Interviewer: The target is a DUF2623 domain-containing protein from Burkholderia: MATKSQKPQSALDAGYEAGMQADVEPSDYDMSFFEPDYRLGFVVGHSTAESIRRASPMAAAVMAADLGPRYNVPLDVLLEQLELPDDLCGIVEEAYEPGDPDDDESEEDDLA

The starting minibinder is: SREEIEREIREFIRNMGIVLEFFLRLLFRLYRRAVREGDLEEFVETTIRETRAFYRLAEEAFENFLEELRRLA

Computed backbone of the complex, before any changes:
């Protein structure tokens, strides 16, 4: 009887742990290969780590507003998971710049 | 100055309290998920890792705080 299966950690939790531990932010390209929940967790975890390191809730908001759009993490789910005070949520909302519309402008590329 | 030092201490205490609350809320989310899925042993291992990460990060915060107090004195 072989019960070798490991219970998979959810993508959200895996992303969160990776974000908490990361010293360097993955490139936008590398992160694009991960599930949406993983990217969400990463932004939340990394922003939390930054806020701890700096003793600054503002640092979490700034990082979330930077990484959220870059990793294509929707603003509403990001704010829900971060649970920031209302004034910091406003800062994230103001600084958050939506990612590109879902159009790869490189749609046609074999133009030879 | 004394006023600057007092302000720095109050700000650090307030900010670190908010930050700790963020961290604990996220840990509690992991706990609720672990209970729902019956994987409490994994939760304990995760909590140990996350708490150690918190200590490392907080150490940087305290070191920076103490250095700032020194500059203000």
């Amino acid at each position: 009887m072989a019960t070798k299966s490991q219970k998979p950690q959810s993508a959200l939790d895996a992303g969160y742990e990776a974000g908490m531990q990361a010293d360097v932010e993955p490139s936008d390209y590398d992160m694009s290969f991960f599930e949406p929940d993983y990217r969400l967790g990463f932004v939340v975890g990394h922003s939390t780590a930054e806020s701890i390191r700096r003793a600054s809730p503002m640092a979490a908001a700034v990082m979330a507003a930077d990484l959220g759009p870059r990793y294509n993490v929707p603003l509403d789910v990001l704010l829900e998971q971060l649970e920031l005070p209302d004034d910091l949520c406003g800062i994230v909302e103001e600084a958050y710049e939506p990612g590109d519309p879902d159009d790869d402008e490189s749609e046609e590329d074999d133009l030879a | 100055s004394r006023e600057e030092i007092e302000r720095e201490i109050r700000e650090f205490i307030r900010n670190m309290g908010i930050v700790l609350e963020f961290f604990l809320r996220l840990l509690f989310r992991l706990y609720r998920r672990a209970v729902r899925e019956g994987d409490l042993e994994e939760f304990v291992e995760t909590t140990i890792r996350e708490t150690r990460a918190f200590y490392r990060l907080a150490e940087e915060a305290f070191e920076n705080f103490l250095e700032e107090l020194r500059r203000l004195a």

Designer: The structures are all computed, so every effect on binding is a prediction rather than a measurement.

Interviewer: The first mutant puts aspartate in place of the binder's Phe23 and arginine in place of Glu37. Is that a predicted gain, loss or neutral change?

Designer: A large predicted loss. Phe23, on the first helix, lies against the target's Met20, whereas aspartate only grazes Tyr16, Thr48 and Ile52. Arg37 brushes the target's Lys7. A charge in a greasy site is the likelier problem, though the mutations aren't separated.

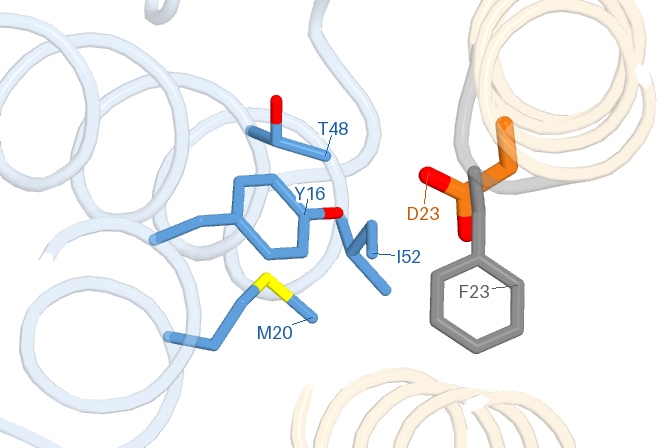
Aspartate in place of Phe23 near Tyr16, Met20, Thr48 and Ile52, with the old side chain gray, the new one orange and target residues blue. Here and below, any dashes link polar atoms that lie close in one sampled model; the text follows the consensus of the predictions, so the two can differ.

Interviewer: Do tyrosine in place of Phe22, lysine in place of Leu30, tryptophan in place of Leu57 and glutamate in place of Ala61 reduce predicted affinity?

Designer: Yes, sharply, and the binder has no reliable modelled placement. In the baseline, Phe22 meets the target's Pro57, Leu84 and Pro85, and Leu57 meets its Ala49, Ile52 and Arg53. Larger rings might crowd either site.

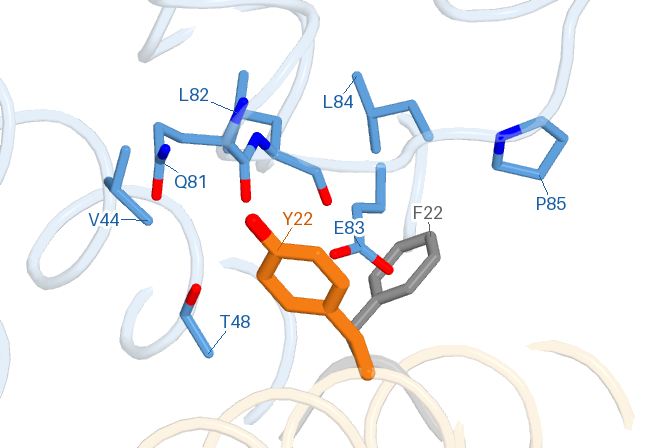
Tyrosine in place of Phe22, laid onto the earlier pose near the target's Thr48, Leu82, Leu84 and Pro85.

Interviewer: Could glutamine in place of Thr46 cost the binder some grip?

Designer: No, the predicted grip stays about the same. On the second helix, threonine skims the target's Glu17. Glutamine also reaches Gln9, Asp13 and Tyr16, but only faintly.

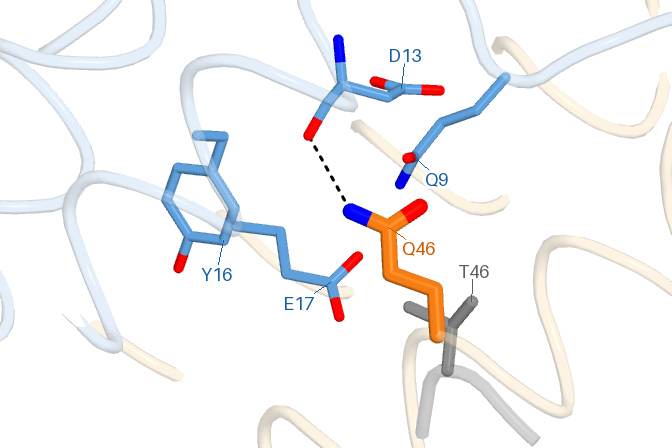
Glutamine in place of Thr46, near the target's Gln9, Asp13, Tyr16 and Glu17.

Interviewer: Does valine in place of Ala58 reduce binding?

Designer: Yes, predicted binding falls steeply. Both residues just graze the target's Ile52, but the binder's Phe22 leaves the target's Pro57 and Pro85, and Arg56 loses its hydrogen bond to the target's Gln21. Branched valine may disturb the helix or its seating.

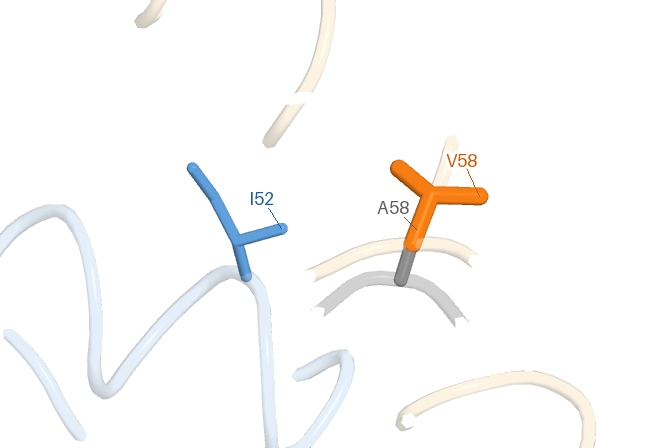
Valine in place of Ala58, beside the target's Ile52.

Interviewer: How would you label glutamine in place of Leu26: gain, loss or neutral?

Designer: A predicted gain, and the new baseline. Leucine rests against the target's Tyr16, Val44 and Thr48. Glutamine keeps Tyr16 and hydrogen-bonds to the backbone of Gln81, while the binder's Phe22 shifts toward the target's Thr48 and Leu82. This partly polar site apparently rewards a side chain that can both pack and hydrogen-bond.

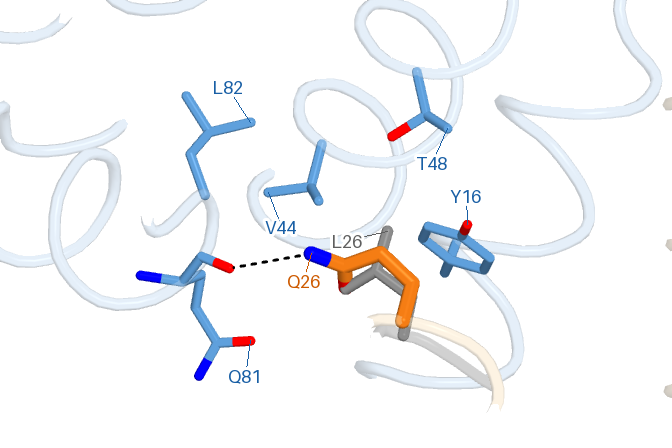
Glutamine in place of Leu26, among the target's Tyr16, Val44, Thr48 and Gln81.

Interviewer: Do glutamate in place of Phe23 and histidine in place of Glu50 lower affinity?

Designer: Yes, the predicted drop is large. Glu23 hydrogen-bonds to the target's Tyr16 but gives up phenylalanine's contacts with Met20, Thr48 and Ile52. His50 removes a like charge near the target's Glu17, yet the mutant still suffers. Again I suspect the missing ring.

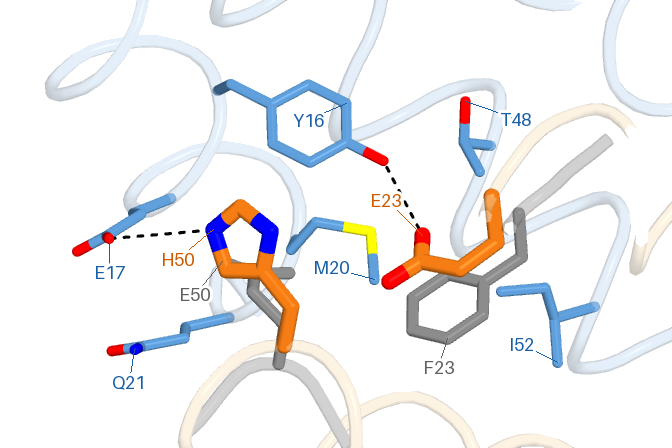
Glutamate in place of Phe23 and histidine in place of Glu50, near the target's Tyr16, Glu17, Met20 and Ile52.

Interviewer: Could leucine in place of Val19 loosen the grip?

Designer: Yes, the modelled grip loosens greatly. Leucine keeps the target's Ser51, Ile52, Ala55 and Pro57 but loses Ser56, and the binder's Phe23 comes off Ile52. The extra bulk probably holds the first helix away.

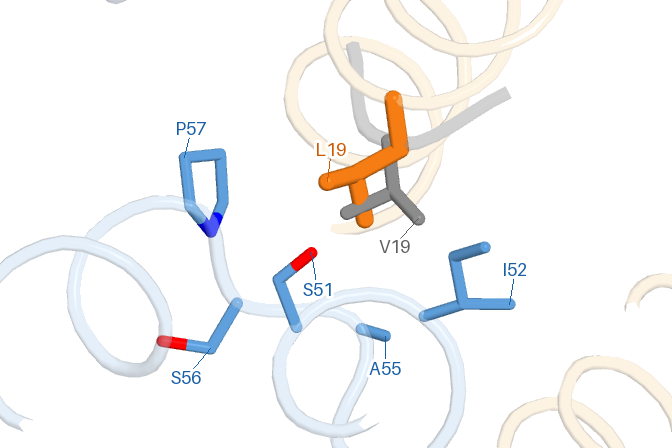
Leucine in place of Val19, near the target's Ser51, Ile52, Ala55, Ser56 and Pro57.

Interviewer: Does lysine in place of Asn15 reduce binding?

Designer: No, predicted binding holds. Either side chain leans on the target's Pro57, and the added charge finds no partner.

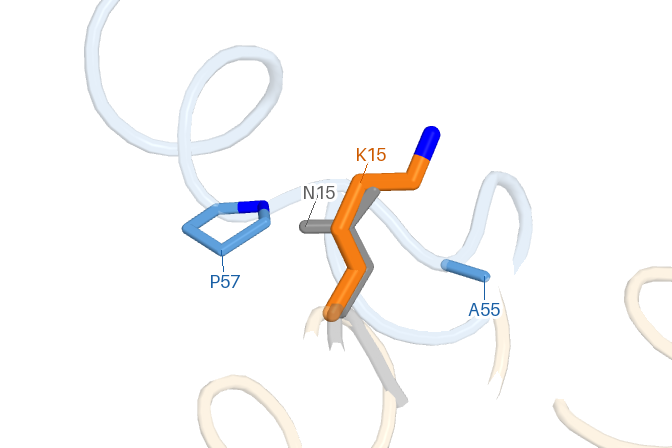
Lysine in place of Asn15, near the target's Ala55 and Pro57.

Interviewer: Gain, loss or neutral for histidine in place of Leu30 with aspartate in place of Glu50?

Designer: A predicted gain, and both join the baseline. Leucine merely touches the target's Asp13 and Tyr16, while histidine hydrogen-bonds to Asp13, a natural partner. Asp50 trades the target's Met20 for Tyr16, though it remains near the like-charged Glu17. The binder's Gln26 now hydrogen-bonds to the target's Tyr16 and Thr48 instead of Gln81. Neither mutation can take sole credit.

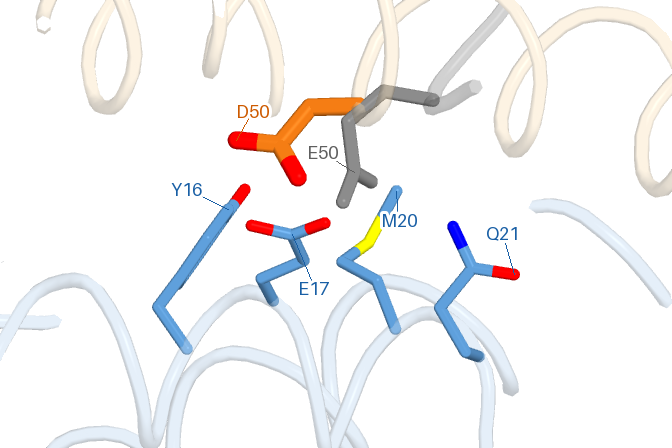
Aspartate in place of Glu50, near the target's Tyr16, Glu17 and Met20.

Interviewer: Does tyrosine in place of Glu60 reduce affinity?

Designer: No, predicted affinity is about level, so the baseline stands. Both residues lie along the target's Arg53, which suggests this contact needs no negative charge.

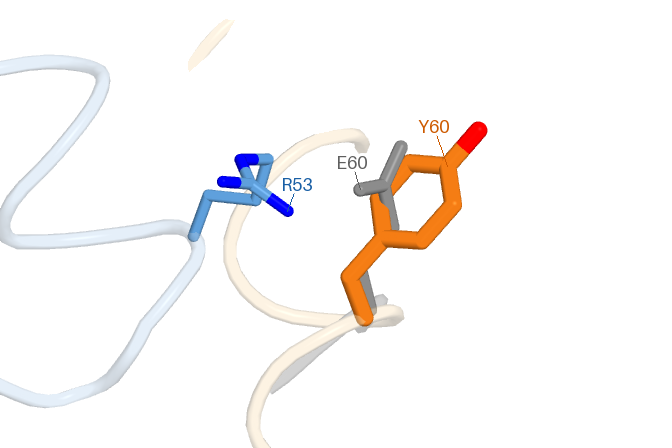
Tyrosine in place of Glu60, beside the target's Arg53.

Interviewer: Take aspartate in place of Met16, histidine in place of Asp39, alanine in place of Glu45 and serine in place of Ala58. Could they cost some grip?

Designer: Yes, a great deal in the prediction. Asp16 largely loses methionine's contact with the target's Ala55, and the binder's Gln26 drops its bonds to the target's Tyr16 and Thr48. His39, in the loop, still meets the target's Lys7, while positions 45 and 58 contact little either way. Lost nonpolar contact may contribute.

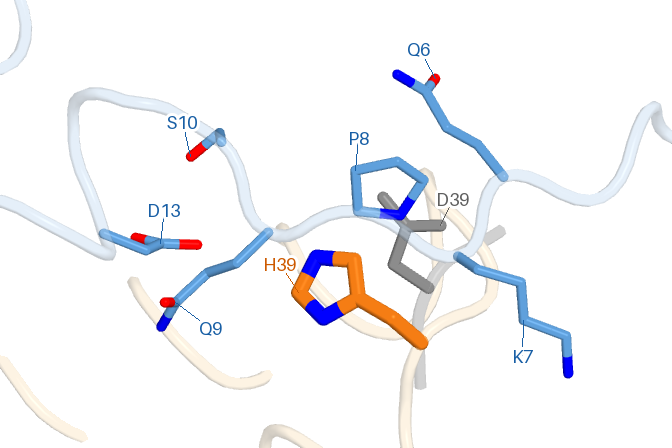
Histidine in place of Asp39, near the target's Lys7, Gln9 and Asp13.

Interviewer: Is binding reduced by leucine in place of Glu41, aspartate in place of Ala53, proline in place of Leu57 and glutamine in place of Ala58?

Designer: Yes, predicted binding falls heavily and the binder shifts. Asp53 loses alanine's contact with the target's Met20, and proline loses leucine's with Ala49 and Ile52. Gln58 bonds to the target's Ile52 backbone, while Leu41 has no lasting contact. Proline probably also distorts the second helix.

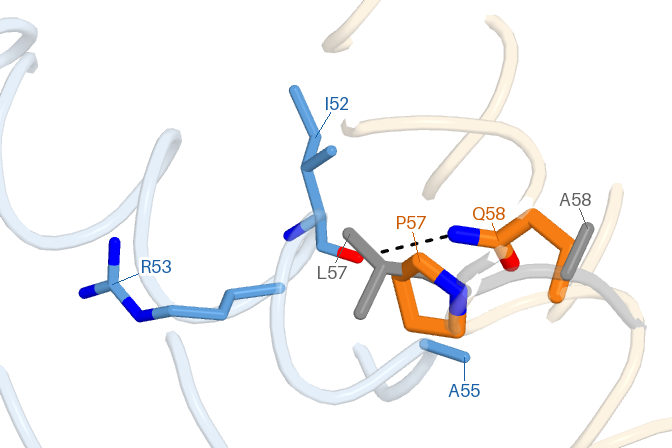
Proline in place of Leu57 and glutamine in place of Ala58 near the target's Ile52, Arg53 and Ala55, with the old binder laid onto the new pose.

Interviewer: What label goes to glutamine in place of Val19 with leucine in place of Glu45?

Designer: A large predicted loss, with no dependable bound arrangement. Glu45 has no regular target partner, whereas Val19 nestles against the target's Ser51, Ile52, Ser56 and Pro57. I suspect glutamine, like leucine, is too big there.

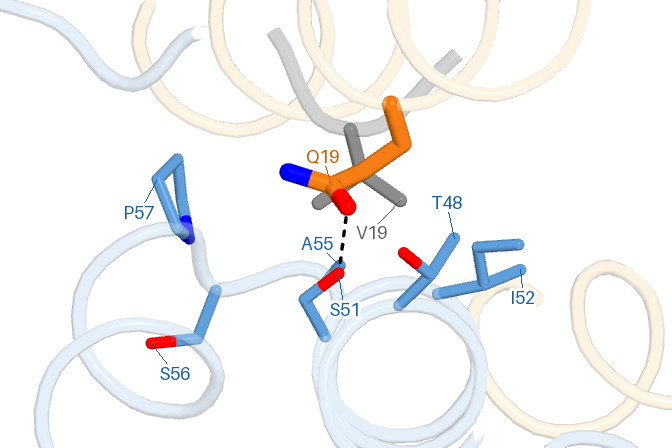
Glutamine in place of Val19, near the target's Ser51, Ile52, Ser56 and Pro57.

Interviewer: Do tyrosine in place of Arg25 and valine in place of Arg56 lower affinity?

Designer: Yes, predicted affinity drops. Tyr25 skims the target's Glu83 as arginine does, and Val56 loses faint contacts with its Met20, Gln21 and Asp23. The binder's Gln26 also loses its hydrogen bonds. Removing positive charges near acidic residues may matter.

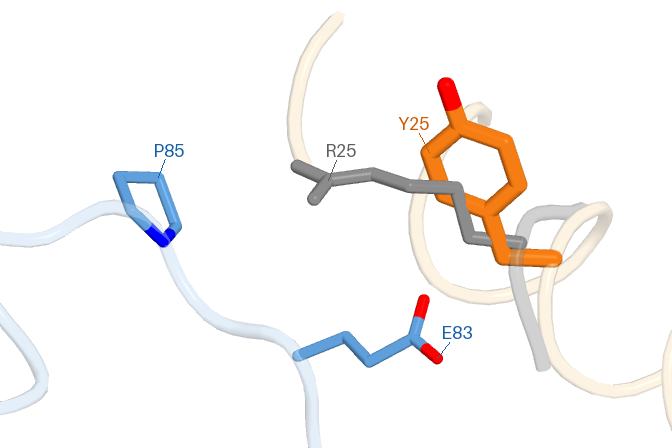
Tyrosine in place of Arg25, near the target's Glu83 and Pro85.

Interviewer: Could methionine in place of Gln26, phenylalanine in place of Arg49, methionine in place of Phe54 and threonine in place of Glu60 weaken the grip?

Designer: Yes, the predicted grip is far weaker. Met26 touches the target's Tyr16 and Val44 without glutamine's hydrogen bonds. Phe49 forfeits the salt bridge to the target's Glu17, Met54 only brushes its Ile52, and Thr60 keeps its Arg53. Several losses could be adding up.

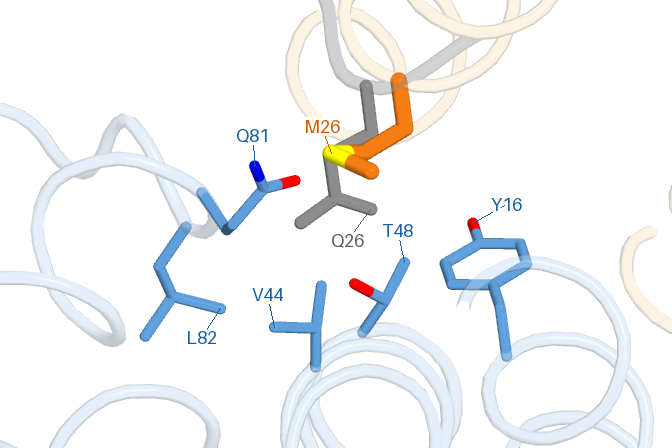
Methionine in place of Gln26, near the target's Tyr16, Val44, Thr48 and Gln81.

Interviewer: Do glutamine in place of Phe54 and tyrosine in place of Asn64 reduce binding?

Designer: Yes, by a wide predicted margin. Gln54 meets the target's Met20 instead of Ile52, and Tyr64 loses a slight contact with its Arg53. Uncovering the hydrophobic Ile52 is a plausible cause.

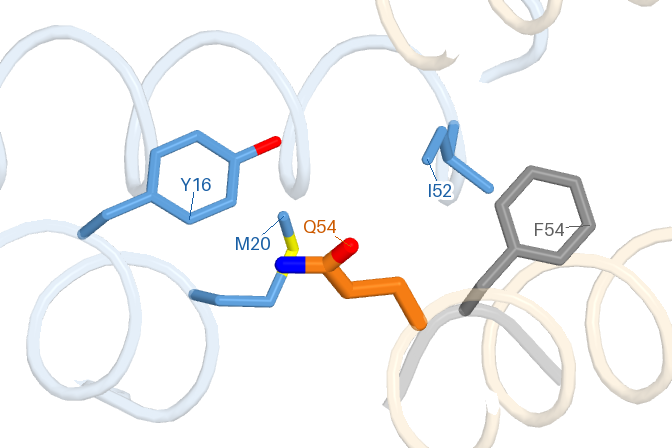
Glutamine in place of Phe54, near the target's Tyr16, Met20 and Ile52.

Interviewer: Gain, loss or neutral for glycine in place of Asn15, alanine in place of Val19, isoleucine in place of Phe22 and asparagine in place of Asp50?

Designer: A predicted gain, and all four enter the baseline. Gly15 only skims the target's Pro57, Ala19 keeps its Ser51 and Ile52, and Ile22 keeps its Thr48 and Leu84. The binder's Phe23 regains the target's Ile52, and Gln26 bonds to the target's Gln81 backbone again. Asn50 retains the target's Tyr16 without repelling Glu17. Closer seating and charge relief may both help.

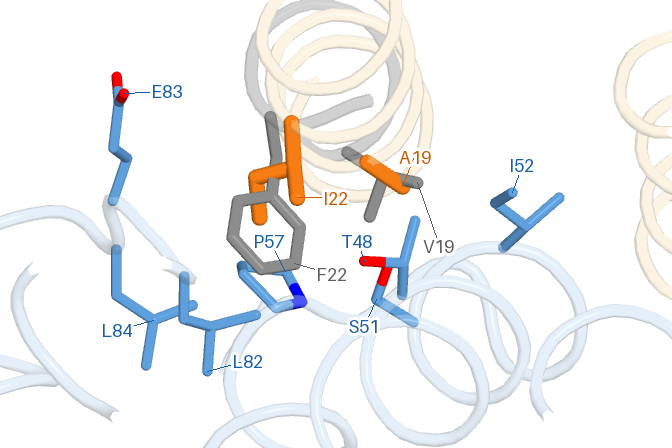
Isoleucine in place of Phe22 and alanine in place of Val19, near the target's Thr48, Ser51, Ile52 and Leu84.

Interviewer: Does serine in place of Ile13 reduce affinity?

Designer: No, predicted affinity hardly moves, and the baseline stands. Neither residue makes lasting contact with the target.

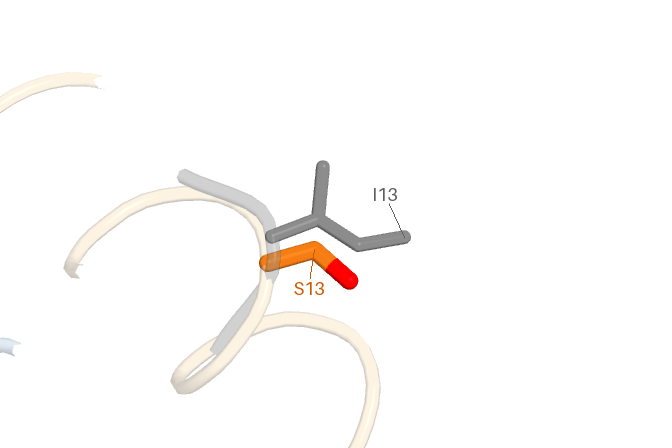
Serine in place of Ile13, with no target residue close enough to draw.

Interviewer: Could leucine in place of Ile18, valine in place of Ala19, lysine in place of Thr46 and isoleucine in place of Ala61 cost some grip?

Designer: Yes, the modelled grip loosens greatly. Leu18 keeps the target's Pro57 and Val19 touches more of the target, but the binder's Phe23 leaves the target's Ile52. Lys46 loses threonine's hydrogen bond to the target's Gln9, and Ile61 only grazes its Arg53. Added bulk may unseat the helices, though valine is tolerated in earlier baselines.

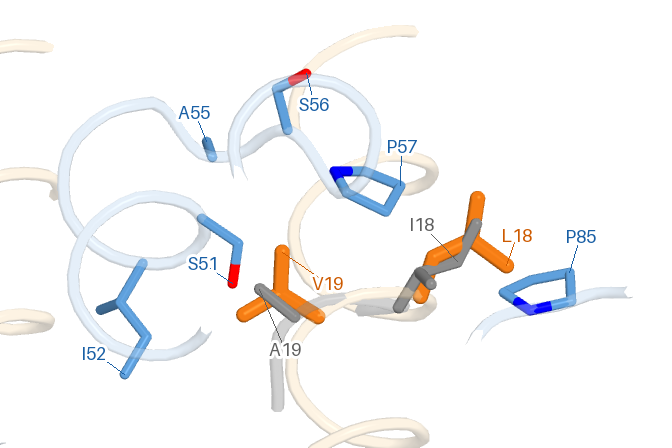
Valine in place of Ala19 and leucine in place of Ile18, near the target's Ser51, Ile52, Ala55 and Pro57.

Interviewer: Which design is best overall?

Designer: The one carrying Gly15, Ala19, Ile22, Gln26, His30 and Asn50. It is predicted to bind far better than the start, with a confidently modelled interface.

Its sequence is: SREEIEREIREFIRGMGIALEIFLRQLFRHYRRAVREGDLEEFVETTIRNTRAFYRLAEEAFENFLEELRRLA

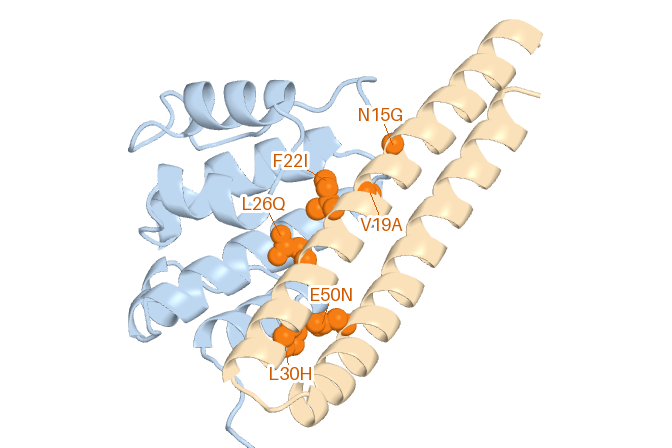
The final complex, with the target pale blue, the binder pale orange and side chains that differ from the start as orange spheres.

Interviewer: What does this target want from a binder?

Designer: The predictions favor a hydrophobic center, with the binder's Phe23, Phe54 and Leu57 gathered around the target's Ile52 and Ile22 against its Thr48 and Leu84. They favor small residues at binder positions 19 and 58, and a hydrogen-bonding glutamine at 26.

Around that center, the favored design pairs the binder's His30 and Arg33 with the target's Asp13, Arg49 with the target's Glu17, and Arg29 with the target's Glu83. It keeps position 50 uncharged. Binder positions 13, 15 and 60 look more forgiving.

The predictions argue against anything larger than valine at 19 and against valine at 58. With less certainty, since these mutations come in groups, they also disfavor acids at 23, loss of the ring at 54 and proline within the second helix.